The target was a DUF4397 domain-containing protein from Pseudomonadota: MTQLSVSKCDNELYVIAIPVSPNGGTAAVEVLHISSGYNDPVNYSINLGSVLVPGGTYSITMMGINWGGPAAFAVNLNGTPYTFSDGSGKLGLVWNQSVNVTVNR

The starting binder was an antibody Fv, numbered here sequentially along each chain: VH: QVQLVQSGAEVKKPGASVKVSCKASGYTFIRHNIHWVRQAPGQGLEWMGRISPLIGFPKYAPRLQDRVTMTRDTSTSTVYMELSSLRSEDTAVYYCAREVRNKETGDVGMKYWGQGTTVTVSS VL: DVVMTQSPLSLPVTLGQPASISCKSSQSLLLSKGNTLLNWFQQRPGQSPRRLIYKVSKRSSGVPDRFSGSGSGTDFTLKISRVEAEDVGVYYCMQDLQSPYTFGQGTRLEIK

Predicted starting complex, target first:
Amino acid sequence: MTQLSVSKCDNELYVIAIPVSPNGGTAAVEVLHISSGYNDPVNYSINLGSVLVPGGTYSITMMGINWGGPAAFAVNLNGTPYTFSDGSGKLGLVWNQSVNVTVNR
Amino acid sequence: QVQLVQSGAEVKKPGASVKVSCKASGYTFIRHNIHWVRQAPGQGLEWMGRISPLIGFPKYAPRLQDRVTMTRDTSTSTVYMELSSLRSEDTAVYYCAREVRNKETGDVGMKYWGQGTTVTVSS
Amino acid sequence: DVVMTQSPLSLPVTLGQPASISCKSSQSLLLSKGNTLLNWFQQRPGQSPRRLIYKVSKRSSGVPDRFSGSGSGTDFTLKISRVEAEDVGVYYCMQDLQSPYTFGQGTRLEIK
């Protein structure tokens, strides 16, 4: 089981999986798209095996978008935390990080 | 003043394609997503998909995924919806709708709507 | 897909009287505590849809306070406290929790 969970999303998060091995297919997959306002609690979890091909290797791209004020994102991908915060007020795409993951059978 | 102005009515034959435009003004184009929703005569609303102008990534309704393409042109602040292999059941009014952003509430719902574009598919 | 079921489908109402429209979802629309992604739209004859309510109960800007939304989980209600002539049209609930986003089949409100 390969889990992805989100505990912070200020404000908008896309998670896109791009196959990097042939047994994962050829098309990019939008794993999730969620939005949350300032101080809204977030607790979302998905089993990647439910939306991706088990055994496939994917580049998982986390794109965080800020609507204003501070930005914060927290993702746990297969037990590994990926976080971002920025107090500067920069708008638009503020976090763009990719990591390769093989989806467990 | 947020405005979404759509292209004019189209009449098409079965098997053809149609490309509807939605020109946005009154806001920063790349910062808000645009949805497409259609309505067949006398019927309800059907969500077709959404495009993010910022990241250029569309999401399509599965029923239409093989026939629909959504694109954007940031230089003209315009989104496009193209539907191929047209059938008579594709006769509908096609709407674009912009999401609203409110950081305090997290509201991203479809608030601003275009005037609609009638597409008629007949032999 | 999340199925949205409205009732009634036709709602004749006397001017000045209340109206109530039910919407039920096949799955919970709760994203997180305080965030239930249920919307209501009004479509007047010959016009584009207009959003009335988002997040169950929050009125969009410019929407009169005679419109209110309530509900939780899978059961939602739109109420109009006193129907006016301009309220004639079709009302849709919509979920935007998960793709594909889905609308109810619509409730036609008419003045009798």

The site combined acidic target residues (Asp10, Glu12, Glu30, Asp40) with a largely hydrophobic strand surface (Tyr14, Ile16, Met63, Ile65) and a loop bearing Trp67. CDR-H2 covered the strands, CDR-H3 reached that loop, and CDR-L1 lay beside target Pro41 and Val42. Every structure and outcome here was a computed prediction, not a measurement.

The first mutant, heavy-chain Ile55→Val with Phe57→His, was predicted to bind more weakly than the start. Ile55 had rested against target Tyr14 and Met63, and Phe57 against target Ile16, Ala28 and Glu30. Both replacements only grazed the surface, suggesting a loss of hydrophobic burial. The start remained the incumbent, the best design so far.

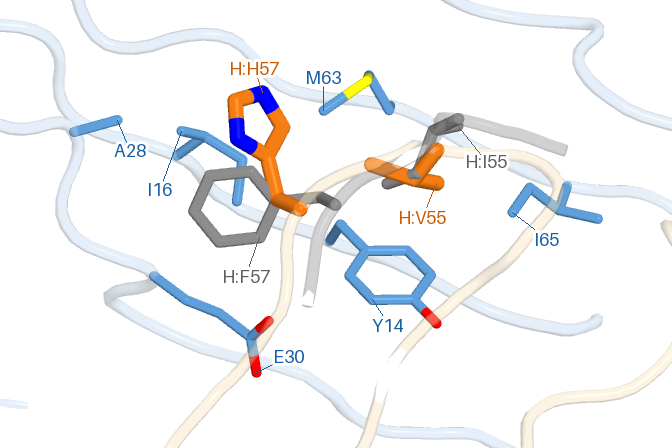
Heavy-chain Ile55→Val and Phe57→His (old side chains gray, new orange) with target Tyr14, Ile16, Glu30 and Met63 (blue). Throughout, dashed lines are the polar contacts of just the one model drawn; only those that persist from model to model count as bonds in the text.

Judged against the incumbent, heavy-chain Arg31→Lys with Asn33→Glu had a far looser predicted hold. Arg31 had touched target Leu91, and Asn33 had hydrogen-bonded to target Glu12 and Tyr14. The mutant could not be placed reliably, so repulsion between the new glutamate and target Glu12 remained a conjecture.

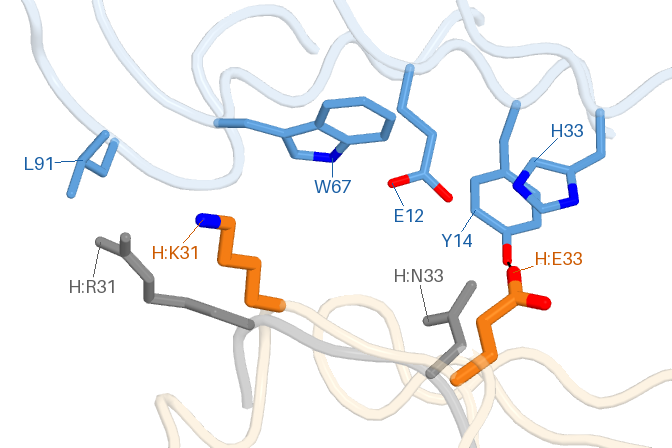
Heavy-chain Arg31→Lys and Asn33→Glu with target Glu12, Tyr14 and Leu91.

For heavy-chain Arg101→Lys with light-chain Gly34→Arg, the prediction was improved binding, and both were carried forward. Lys101 preserved the salt bridge to target Glu12 and the packing against Trp67. Where glycine had made no steady contact, Arg34 lay against target Asp40 and formed a backbone hydrogen bond to it. Light-chain Ser32 also switched its hydrogen bond from target Pro41 to Asp40. Better engagement of this acidic loop plausibly helped, though neither substitution was tested alone.

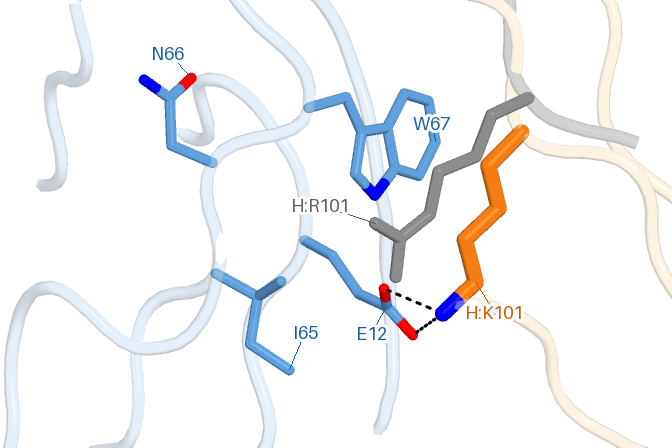
Heavy-chain Arg101→Lys with target Glu12 and Trp67.

I read heavy-chain Glu104→Tyr with Val108→Ile as a non-event for predicted binding, and the incumbent stayed. Neither residue at 104 engaged the target steadily. Ile108 added target Ser35 and Ser36 to the existing Trp67 contact, but light-chain Arg34 let go of target Asp40, perhaps offsetting the extra packing.

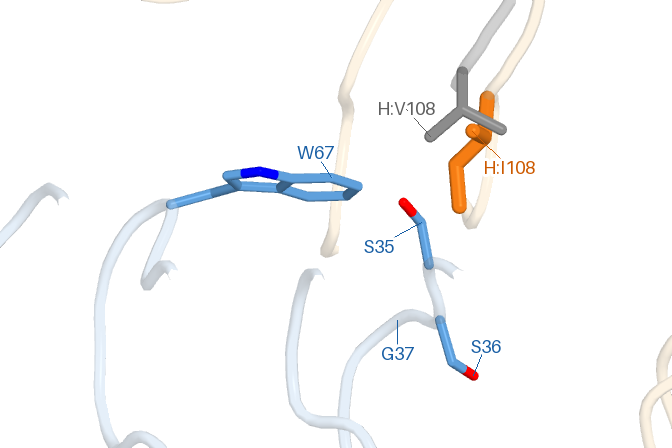
Heavy-chain Val108→Ile with target Ser35, Ser36 and Trp67.

Compared with the incumbent, heavy-chain Arg31→Tyr with Arg50→Ile showed essentially unchanged computed affinity and was not kept. Tyr31 reached target Gly92 as well as Leu91, while Ile50 gave up the salt bridge to target Glu30. Either that bridge was dispensable or new packing compensated.

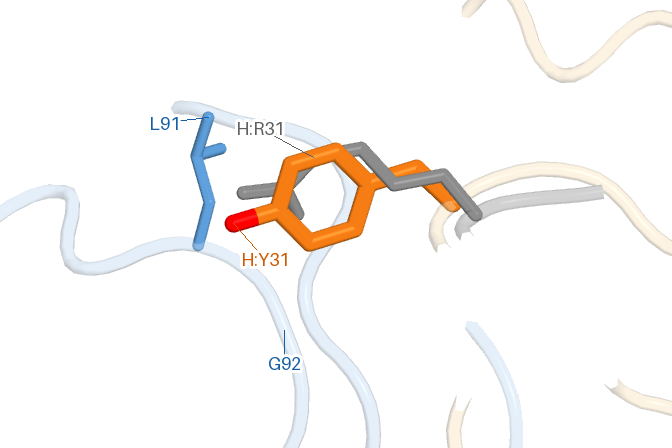
Heavy-chain Arg31→Tyr with target Leu91 and Gly92.

Adding light-chain Arg34→Lys and Tyr101→Phe made little difference to expected binding, and neither was retained. Lysine reproduced arginine's contacts with target Asp40, while Phe101 lost only a glancing contact with target His33. Both substitutions were chemically conservative.

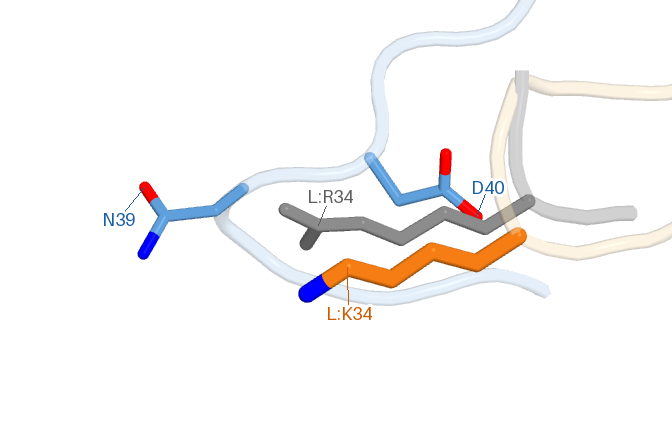
Light-chain Arg34→Lys with target Asn39 and Asp40.

With heavy-chain Arg50→Val and Ile55→Ser, the modelled hold was far looser than the incumbent's. No dependable binding geometry emerged. The pair removed the charge facing target Glu30 and the hydrophobic side chain covering target Tyr14 and Met63. Since losing Arg50 had been tolerated once, I suspected Ser55, without being able to exclude Val50.

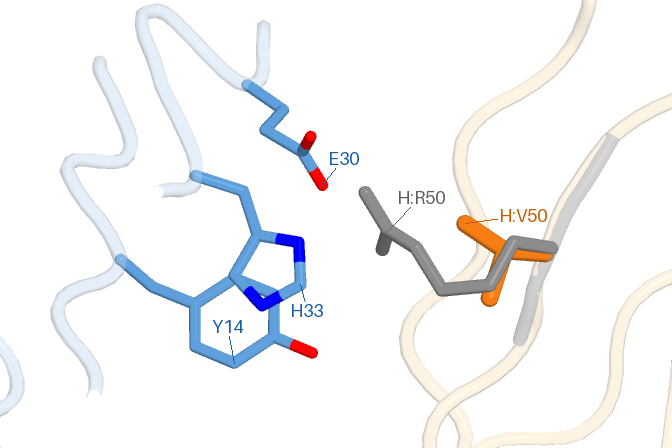
Heavy-chain Arg50→Val, laid onto the earlier design's pose, with target Tyr14, Glu30 and His33.

Modelling of heavy-chain Asn33→Pro with light-chain Arg34→Asn indicated impaired binding. Proline could not supply Asn33's hydrogen bond to target Tyr14, although heavy-chain Ser52 picked one up. Asn34 kept its contacts with target Asp40 and added a hydrogen bond. The cost may have come from proline or from removing a positive charge beside that aspartate.

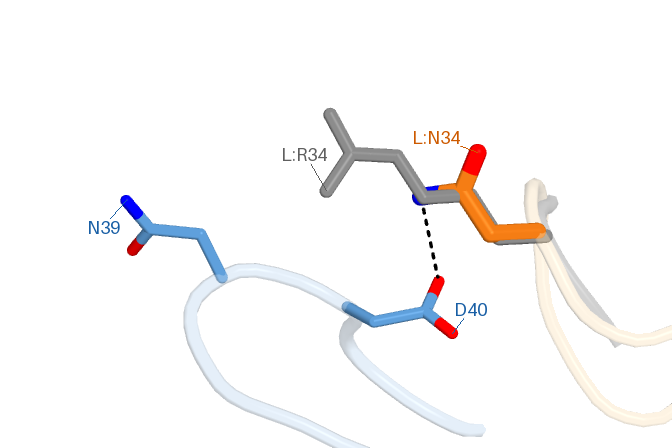
Light-chain Arg34→Asn with target Asn39 and Asp40.

To my eye, heavy-chain Leu54→Trp with light-chain Ser32→Tyr was a loss for predicted binding. Trp54 still met target Ile65 and also reached Gly92. Tyr32 spread over target Pro41, Val42 and Asn43 but lost serine's hydrogen bond to target Asp40, and light-chain Arg34 lost its bond there too. Extra bulk seemed a poor exchange for those polar contacts.

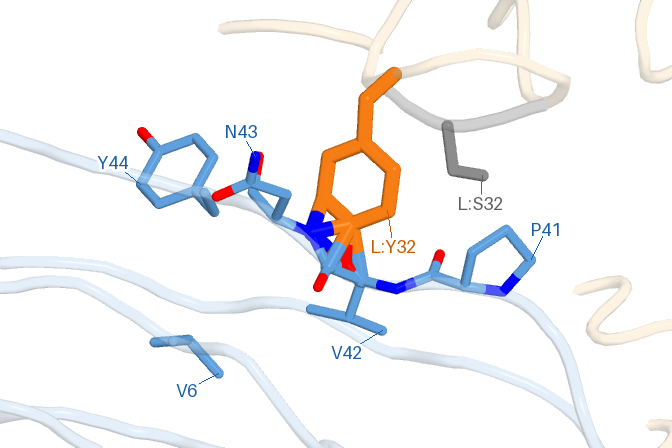
Light-chain Ser32→Tyr, with the old binder laid onto the new pose, beside target Pro41, Val42 and Asn43.

The mutant carrying heavy-chain Ser52→Trp and Leu54→Tyr showed about the same predicted affinity as the incumbent, which stayed. Serine had only brushed target Tyr14, whereas tryptophan covered Tyr14, Met63 and Ile65. Heavy-chain positions 54 and 55 surrendered those same contacts, so the patch apparently just changed hands.

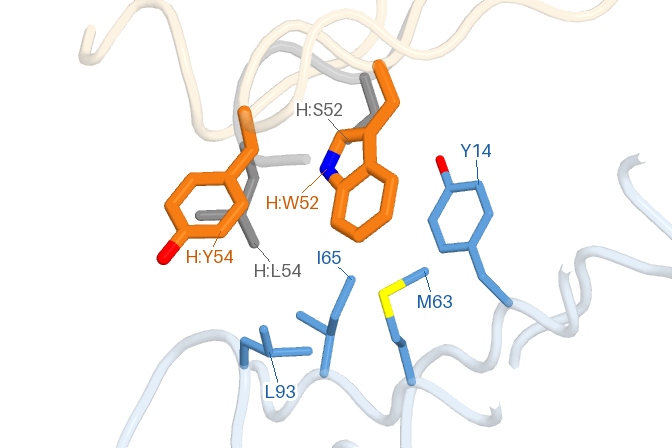
Heavy-chain Ser52→Trp and Leu54→Tyr with target Tyr14, Met63, Ile65 and Leu93.

Introducing heavy-chain Pro58→Ala and Glu104→Tyr was predicted to tighten binding, and this mutant became the incumbent. Neither position held a steady target contact before or after, but heavy-chain Ser52 now hydrogen-bonded to and leaned against target Tyr14. Removing the proline may have let CDR-H2 settle differently, although a contribution from Tyr104 remained possible.

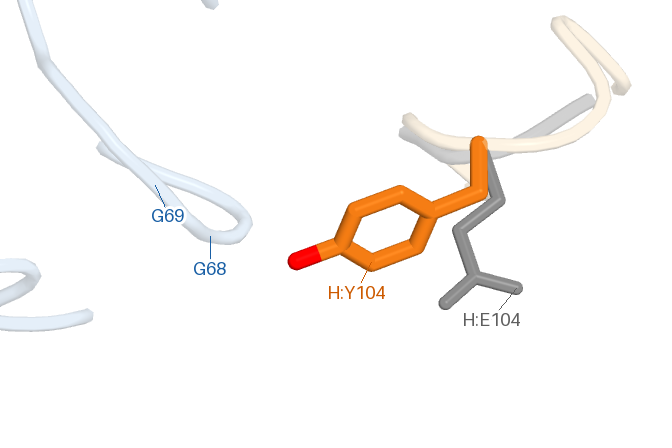
Heavy-chain Glu104→Tyr with target Gly68 and Gly69.

Against this incumbent, heavy-chain Ser52→Leu with Phe57→Asn had a much looser computed hold. Leu52 still touched target Tyr14 but lost the hydrogen bond. Phe57 had spanned target Ile16, Ala28, Val29 and Glu30, a surface that asparagine scarcely reached. As with histidine earlier, a smaller, more polar residue seemed a poor replacement for the phenyl ring.

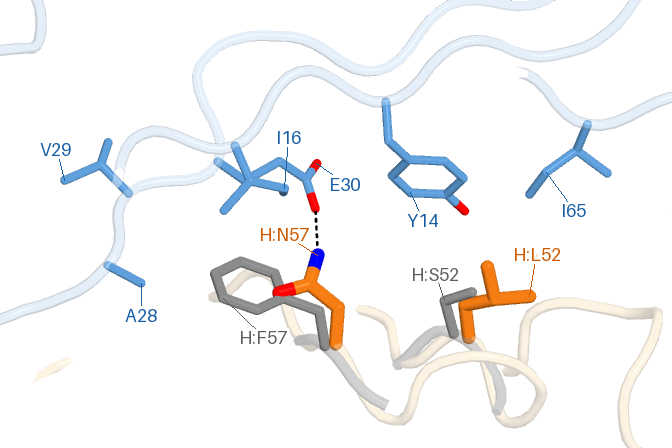
Heavy-chain Ser52→Leu and Phe57→Asn with target Tyr14, Ile16, Ala28, Val29 and Glu30.

The prediction for heavy-chain Ser52→Gly with light-chain Tyr101→Asn was impaired binding. Glycine lost serine's hydrogen bond and most of its contact with target Tyr14, while Asn101 lost the faint touch on target His33. Light-chain Arg34's hydrogen bond to target Asp40 also disappeared, so several losses may have added up.

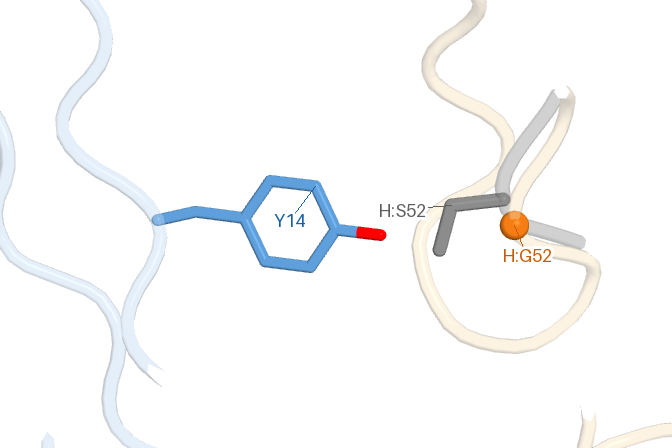
Heavy-chain Ser52→Gly with target Tyr14.

As I saw it, heavy-chain Ser52→Pro with Lys103→Leu was a large loss for modelled binding. Lys103 had formed a salt bridge with target Asp10, hydrogen-bonded to the target backbone at Gly68 and Pro70, and lain along Asn11 and Trp67. Leucine, lacking the ammonium group, kept only marginal contact. Pro52 also forfeited the hydrogen bond to target Tyr14, so the blame could not be apportioned.

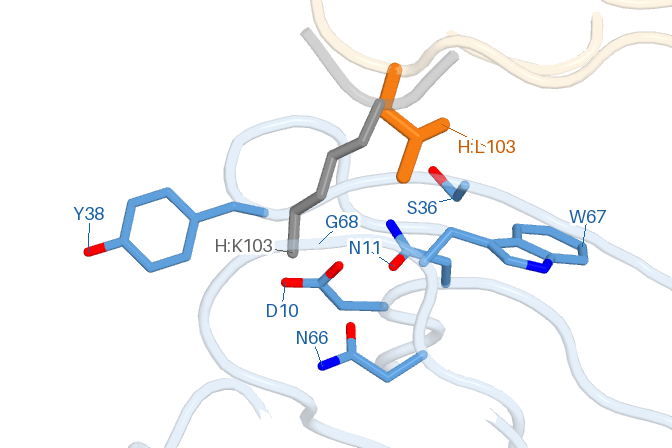
Heavy-chain Lys103→Leu with target Asp10, Asn11, Trp67 and Gly68.

Relative to the incumbent, heavy-chain Ile55→Trp with Glu99→His showed a loss of predicted affinity. Tryptophan only skimmed target Tyr14 and Met63, where isoleucine had packed, and heavy-chain Leu54 came off target Ile65. His99 removed a negative charge near target Glu12, but any benefit was apparently outweighed by the poorer fit.

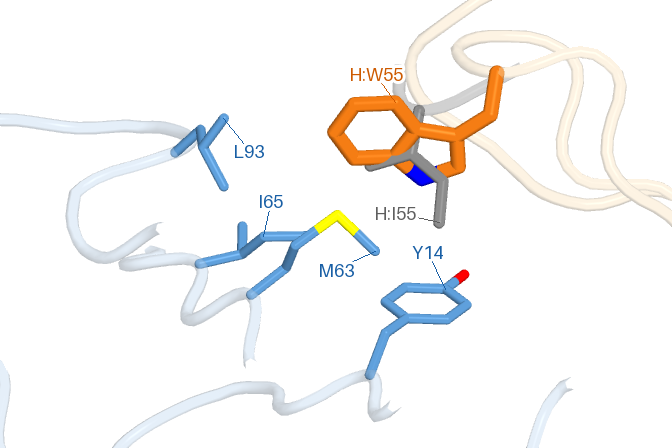
Heavy-chain Ile55→Trp with target Tyr14, Met63, Ile65 and Leu93.

Adding heavy-chain Pro53→Ile and light-chain Leu30→Val gave tighter predicted binding, and both were kept. Neither position steadily touched the target before or after, though heavy-chain Arg50 gained a hydrogen bond to target His33. A change in loop shape was plausible, but the contacts explained little.

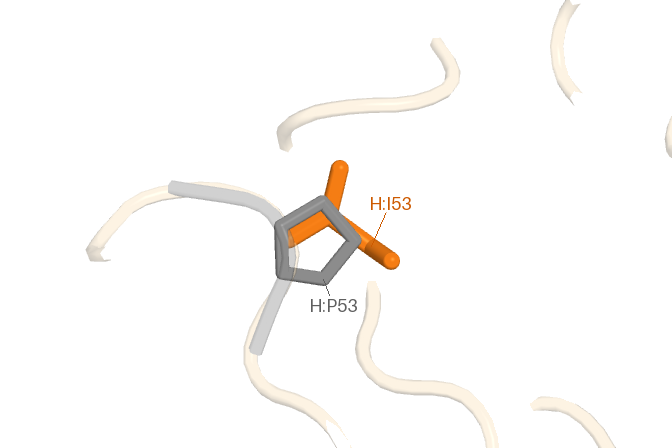
Close-up of heavy-chain Pro53→Ile, with no target residue near enough to draw.

That mutant was the best overall, predicted to bind far better than the start. It carried heavy-chain Pro53→Ile, Pro58→Ala, Arg101→Lys and Glu104→Tyr, with light-chain Leu30→Val and Gly34→Arg.

Its sequence was: VH: QVQLVQSGAEVKKPGASVKVSCKASGYTFIRHNIHWVRQAPGQGLEWMGRISILIGFAKYAPRLQDRVTMTRDTSTSTVYMELSSLRSEDTAVYYCAREVKNKYTGDVGMKYWGQGTTVTVSS VL: DVVMTQSPLSLPVTLGQPASISCKSSQSLVLSKRNTLLNWFQQRPGQSPRRLIYKVSKRSSGVPDRFSGSGSGTDFTLKISRVEAEDVGVYYCMQDLQSPYTFGQGTRLEIK

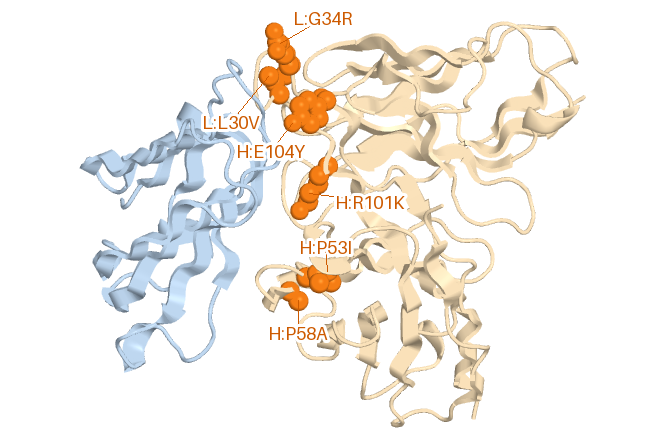
The final complex, with the target pale blue, the binder pale orange and side chains that differ from the start as orange spheres.

Because substitutions came in pairs, preferences at single positions remained inferences. Over the target's strands, the predictions favored close-fitting hydrophobic side chains: heavy-chain Leu54 on target Ile65, Ile55 on target Tyr14 and Met63, and Phe57 on target Ile16 and Ala28. Beside them, the small polar heavy-chain Asn33 and Ser52 supplied hydrogen bonds to target Tyr14.

At the acidic residues, the predictions favored positive charges and hydrogen-bond donors: heavy-chain Lys103 for target Asp10, heavy-chain Lys101 for target Glu12, and light-chain Ser32 with arginine or lysine at 34 for target Asp40. Heavy-chain Arg50, facing target Glu30, seemed more negotiable. Pairs replacing the non-contacting prolines at heavy-chain 53 and 58 were also favored.

The predictions disfavored pairs that shrank or enlarged heavy-chain Ile55, made Phe57 polar, removed the charge of Lys103, or put glutamate or proline at heavy-chain 33 or tyrosine at light-chain 32. They also went against pairs replacing heavy-chain Ser52, except where tryptophan took over the hydrophobic patch.